Mutations in a minibinder against a Triticeae GDSL esterase/lipase

The target was a GDSL esterase/lipase from Triticeae, or possibly one domain of it.

Target sequence: MVQELIAEGAVDLIVPGVMPTGCFPVYLNMLDMPAHEYGARSGCIRQYNTFSWVHNAHLKRALEKLRPKYPNVRIIYGDYYTPVVQFMLQPEKFGFYKQLPRACCGAPGSVAKAAYNFNVTAKCGEPGATACADPTTHWSWDGIHLTEAAYGHIARGWLYGPFADQPIVQSS

Starting binder sequence: SRVRWVVLSSPDVSVRVSRDRDGRLRVIQRLRDGDRLVIRRYRVPPDSLVLVDPDGNVAILRR

All structures and effects on binding described here were predicted by computation, and none was measured.

1. With leucine in place of Val52 and asparagine in place of Val58, the binder was predicted to bind worse than the starting design, the initial running best. Both valines had only grazed target Trp53, with Val58 also near target Thr50. The mutant could not be placed reliably, and such light contacts did not explain the loss.

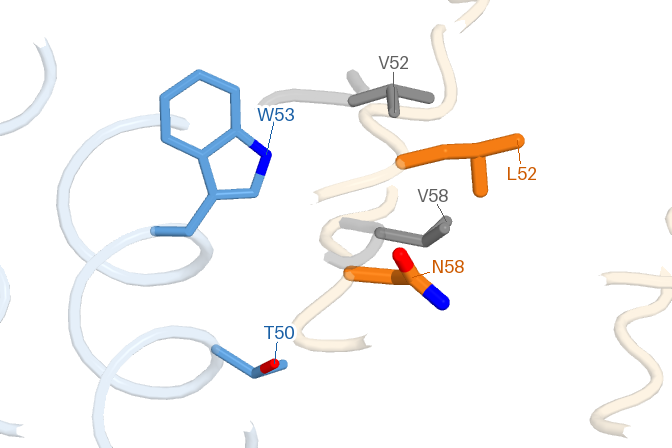
Leu52 and Asn58 (orange) overlaid on the earlier pose, with the original valines in gray and target Thr50 and Trp53 in blue. Only one of the repeated predictions is pictured each time, with dashes for its possible hydrogen bonds; some don't hold up in repeat predictions, and the text doesn't count them.

2. Carrying aspartate in place of Arg40 and phenylalanine in place of Ala59, the binder formed a weaker modelled interaction than the running best. Arg40 had made a salt bridge with target Glu37, and Ala59 had sat against target Trp53 and Val54. No dependable pose emerged; charge reversal, crowding by the new ring or both may have been responsible.

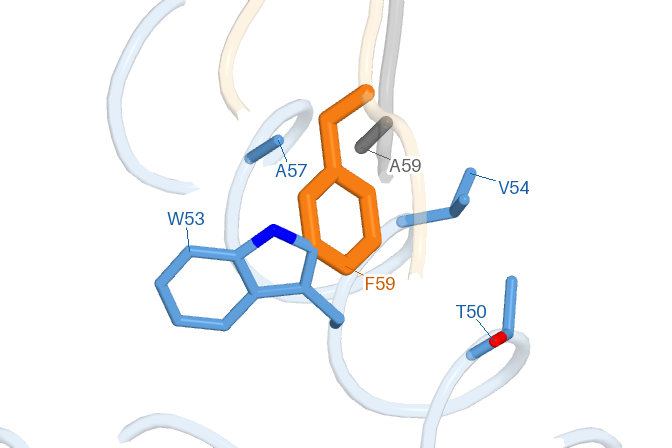
Phenylalanine in place of Ala59, overlaid on the earlier pose beside target Thr50, Trp53, Val54 and Ala57.

3. The mutant with isoleucine in place of Leu31 seemed, in the prediction, to bind less strongly than the running best. Leu31 had rested against target Arg46. The new pose was uncertain, but since both side chains are hydrophobic and equal in size, shape probably mattered.

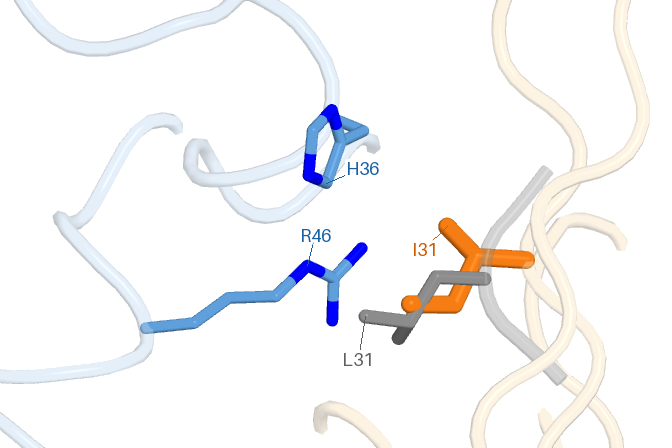
Isoleucine in place of Leu31, with target His36 and Arg46.

4. With isoleucine in place of Leu51 and leucine in place of Val58, affinity was estimated to be lower than that of the running best. Leu51 had lain against target Trp53 and Ala57, its backbone hydrogen-bonded to the tryptophan, whereas Val58 had hardly reached the target. The complex was poorly defined, and neither mutation could be singled out.

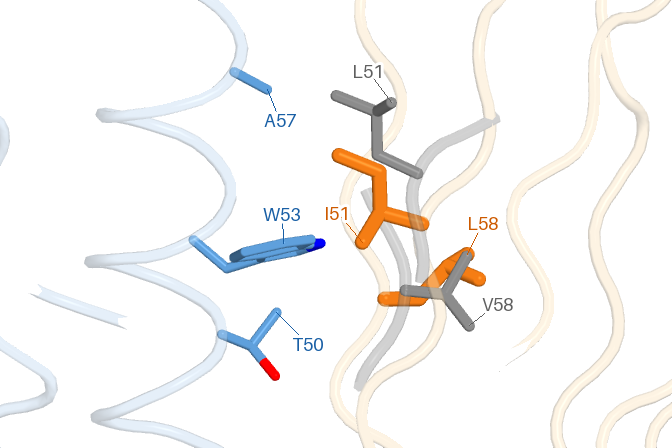
Binder Ile51 and Leu58, overlaid on the earlier pose near target Thr50, Trp53 and Ala57.

5. With leucine in place of Pro54, the binder was expected to grip the target less well. The proline, in a loop, had contacted target Val85. No trustworthy pose was found, but proline restricts the backbone, so its removal may have loosened the loop.

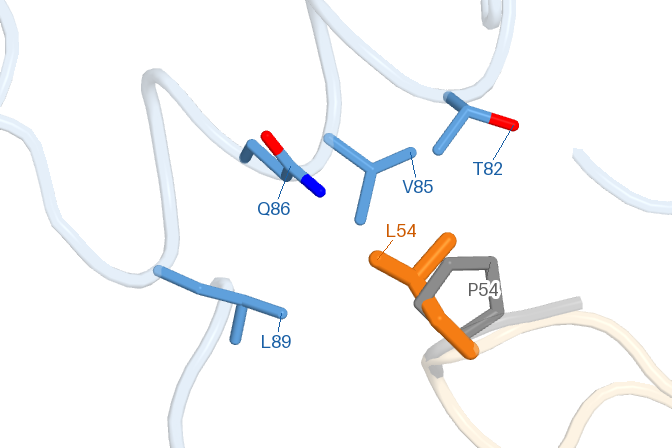
Leucine in place of Pro54, with target Thr82, Val85, Gln86 and Leu89.

6. Leucine in place of Asp53 and tyrosine in place of Asp55 gave worse predicted binding. Asp53 had lain against target Trp53 and Tyr81, hydrogen-bonding to the latter. Asp55 had hydrogen-bonded to target Ser42 and, through its backbone, to target Arg46. Losing the side-chain bonds was a plausible cause, although the mutant's placement was unresolved.

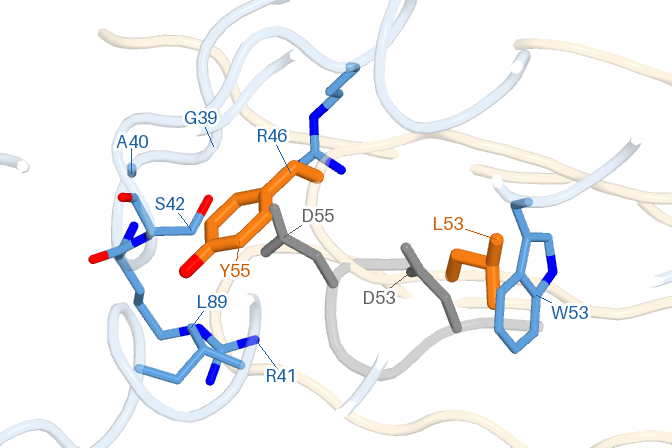
Binder Leu53 and Tyr55, overlaid on the earlier pose near target Arg41, Ser42, Arg46 and Trp53.

7. Carrying isoleucine in place of Leu51 and glycine in place of Pro54, the binder made a weaker computed interaction than the running best. Its pose was too uncertain to show whether contacts with target Trp53, Ala57 and Val85 survived. Branching close to the strand's backbone or a more flexible loop could each have contributed.

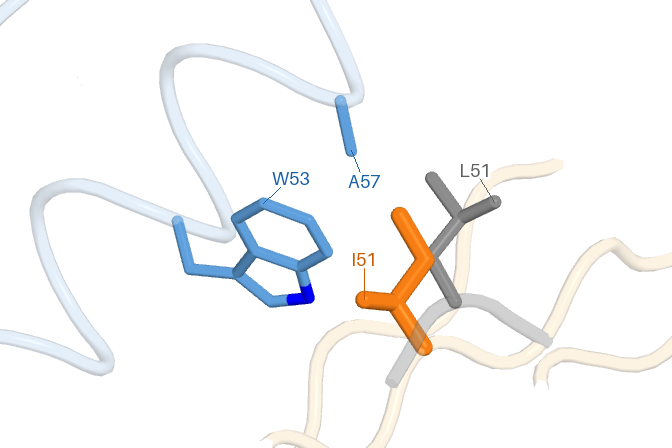
Isoleucine in place of Leu51, overlaid on the earlier pose beside target Trp53 and Ala57.

8. The mutant with proline in place of Val58 appeared, as modelled, to bind less strongly than the running best and had no clear placement. The valine had merely brushed target Thr50 and Trp53. Proline lacks a backbone amide hydrogen, so it may have disrupted the binder's own sheet.

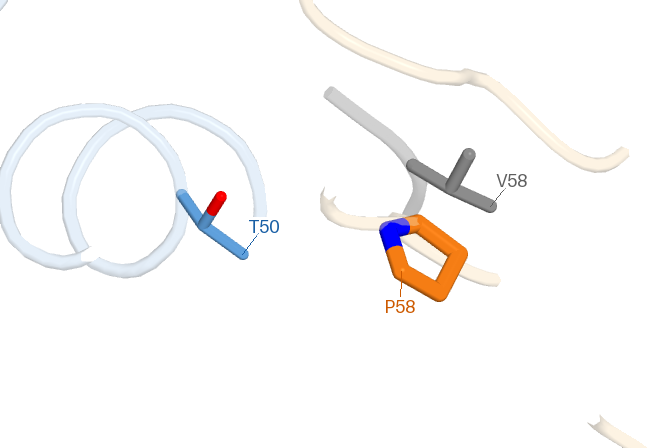
Proline in place of Val58, overlaid on the earlier pose near target Thr50.

9. With asparagine in place of Asp12, estimated affinity fell below that of the running best. From its loop, Asp12 had contacted target Ala40, hydrogen-bonded to that residue's backbone and formed a salt bridge with target Arg46. The new contacts could not be assigned, but asparagine is similar in size and neutral, which suggested that the charge mattered.

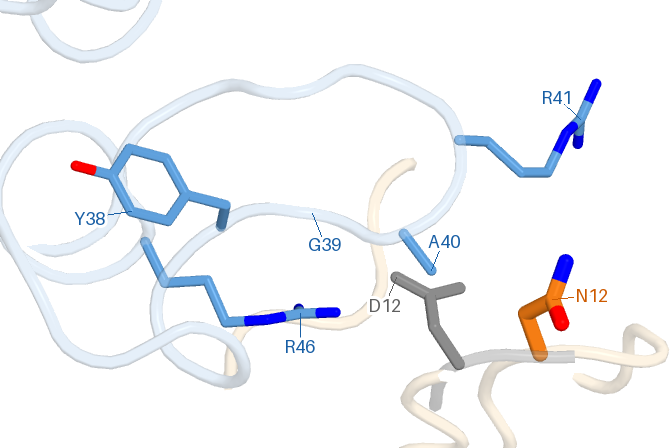
Asparagine in place of Asp12, with target Ala40, Arg41 and Arg46.

10. With glutamate in place of Asp12 and isoleucine in place of Pro54, the predicted grip on the target was poorer. No reliable complex was obtained. Glutamate kept the charge but may have been too long to suit target Ala40 and Arg46; loss of the proline was an equally possible cause.

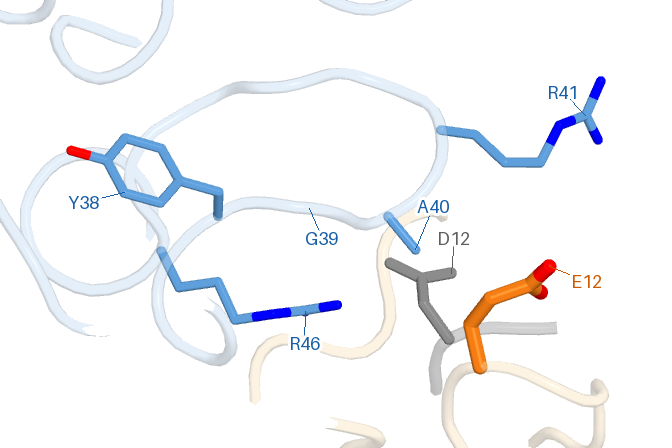
Glutamate in place of Asp12, with target Ala40, Arg41 and Arg46.

11. With histidine in place of Leu31, the binder was predicted to bind worse, and its pose was doubtful. A polar ring may have fitted against target Arg46 less well than leucine, consistent with the shape preference suggested by isoleucine. The starting design remained the running best.

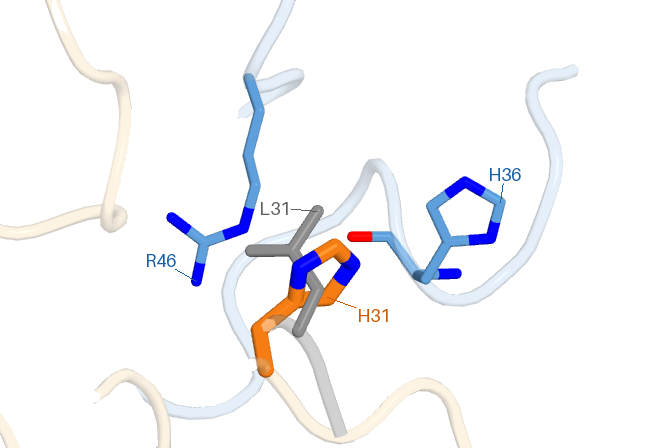
Histidine in place of Leu31, overlaid on the earlier pose near target His36 and Arg46.

12. Carrying valine in place of Leu61 and alanine in place of Arg63, the binder formed a stronger modelled interaction than the running best. Val61 kept the contacts with target Ala57 and His58 but, in this model, not with target Arg61. Binder Arg63 had held a positive charge near that arginine, whereas Ala63 only skimmed it and target Lys65. Relief of repulsion was a plausible explanation, though the mutations were not tested separately. Both were carried forward.

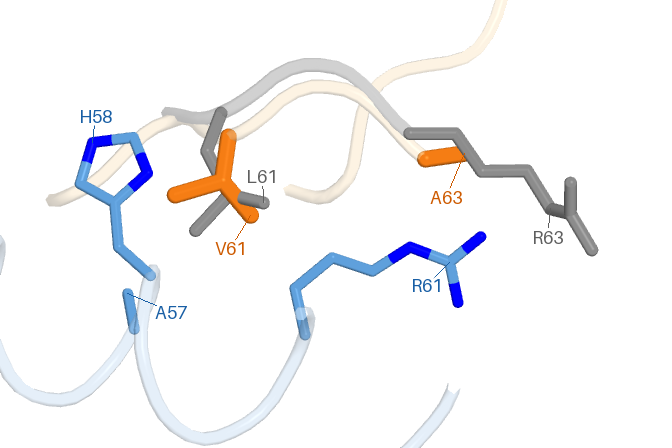
Valine in place of Leu61 and alanine in place of Arg63, with target Ala57, His58 and Arg61.

13. The mutant with tyrosine in place of both Asp33 and Leu51 seemed, by prediction, to bind more strongly than the running best. Like the aspartate, Tyr33 lay against target Ala35 and His36. Tyr51 preserved the backbone hydrogen bond to target Trp53 and the contacts with Trp53 and Ala57, and also reached target Lys60. Binder Leu31 lost a contact with target His36. The larger rings may have covered the target's helices better, but their separate contributions were unknown. Both were retained.

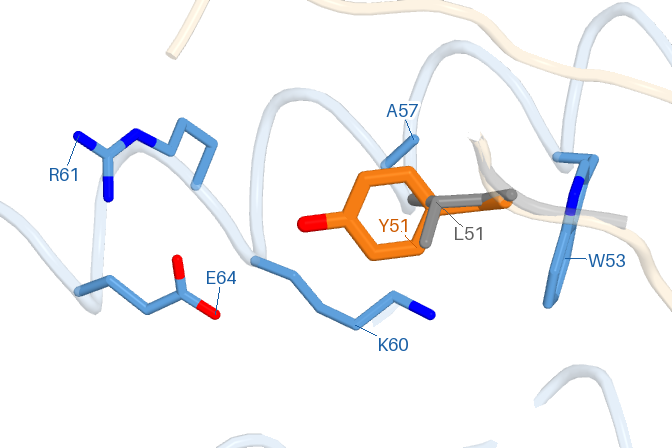
Tyrosine in place of Leu51, with target Trp53, Ala57 and Lys60.

14. With arginine in place of Leu49, affinity was estimated to be higher than that of the running best. The leucine had scarcely met target Arg61 and Glu64. Arg49 lay along the former and made a salt bridge with the latter, gains that apparently outweighed bringing like charges together. This mutant became the running best.

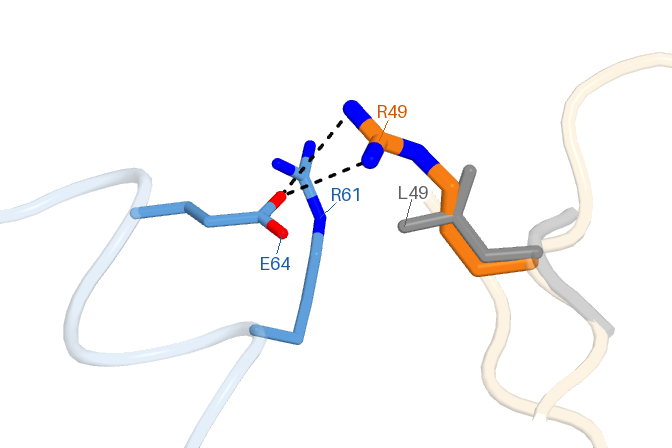
Arginine in place of Leu49, with target Arg61 and Glu64.

15. With histidine in place of Leu8 and glutamate in place of Asp55, the binder was expected to grip the target far worse. Position 8 made no consistent target contact before or after. Glu55 kept the hydrogen bonds to target Ser42 and Arg46 but lost the salt bridge that Asp55 made with target Arg41 in the running best. The binder shifted, bringing its Pro54 against target Trp53 and its Val61 against target Val54, while its Asp12 lost its hold on Arg41. The longer acid may have upset this charged cluster, although an effect of His8 on the fold could not be excluded.

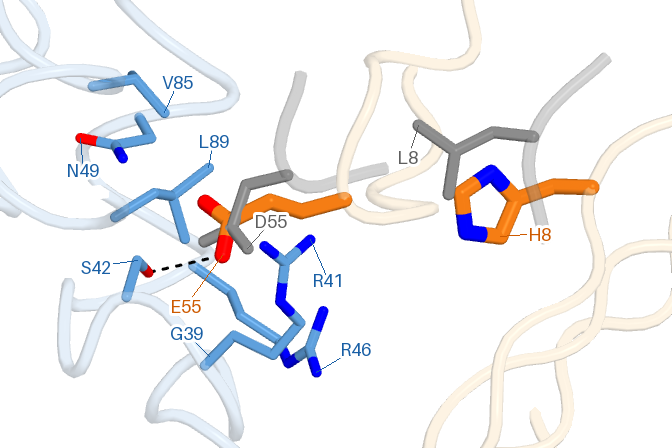
Histidine in place of Leu8 and glutamate in place of Asp55, with target Arg41, Ser42 and Arg46.

16. Carrying isoleucine in place of both Arg40 and Asn57, the binder had a weaker computed interaction than the running best. Ile40 gave up the salt bridge with target Glu37. Ile57 traded a hydrogen bond and contact with target Arg46 for contacts with target Asn49, Thr50 and Trp53. Binder Val13 and Pro54 newly engaged target Arg41, and binder Tyr33 hydrogen-bonded to the backbone of target Tyr38, but binder Asp12 again parted from Arg41. The additions apparently did not compensate for the lost polar pairings.

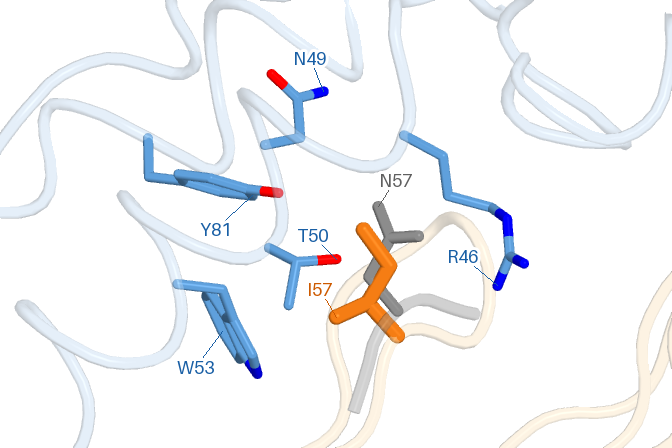
Isoleucine in place of Asn57, with target Arg46, Asn49, Thr50 and Trp53.

17. The mutant with phenylalanine in place of Tyr33 was predicted to bind about as strongly as the running best. In that design Tyr33 lay against target Ala35, Tyr38 and Ala40, whereas Phe33 met target Ala35 and His36. The hydroxyl therefore seemed to add little. Tyrosine was kept.

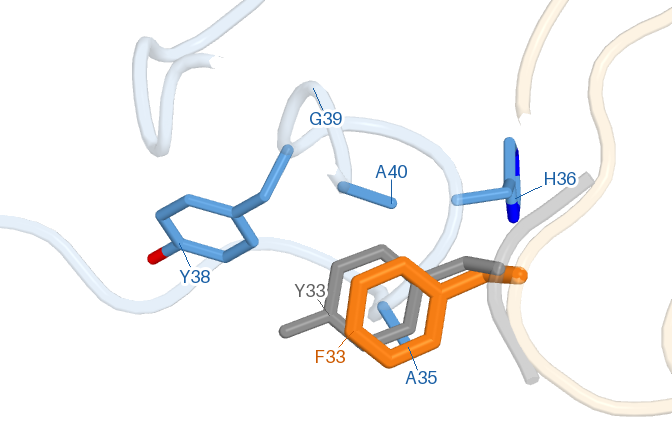
Phenylalanine in place of Tyr33, with target Ala35, His36, Tyr38 and Ala40.

The best design overall was mutant 14, which carried Tyr33, Arg49, Tyr51, Val61 and Ala63. It was predicted to bind far better than the starting design, and its interface was modelled with confidence.

Final binder sequence: SRVRWVVLSSPDVSVRVSRDRDGRLRVIQRLRYGDRLVIRRYRVPPDSRVYVDPDGNVAIVRA

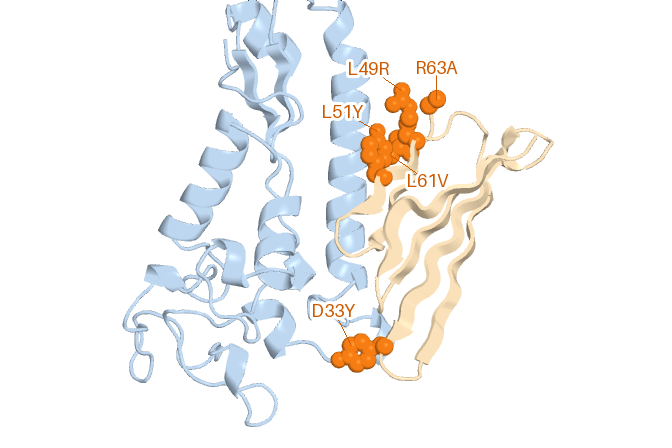
The final complex, with the target in pale blue, the binder in pale orange and the mutated side chains as orange spheres.

At the target's Arg41 and Arg46, the predictions favored short acidic side chains, binder Asp12 and Asp55, supported by a hydrogen-bonding Asn57 and by Leu31. They also favored binder arginines at 40 and 49, opposite target Glu37 and Glu64, although only position 49 was tested alone.

Along the target helix bearing Trp53 and Ala57, the preferred binder offered an aromatic Tyr51 and small nonpolar Ala59 and Val61, followed by an uncharged Ala63. Nearby, binder Asp53 hydrogen-bonded to target Tyr81, and binder Pro54 rested on target Thr82 and Val85. Either tyrosine or phenylalanine suited binder position 33, beside target Ala35.

Single mutations in the binder argued against neutralizing Asp12, putting isoleucine or histidine at 31, exchanging Pro54 for leucine, or placing proline in the strand at 58. With less certainty, paired mutations argued against isoleucine at 51, a bulky ring at 59, a longer side chain at 55, and removal of the polar contacts made by Arg40, Asp53 and Asn57.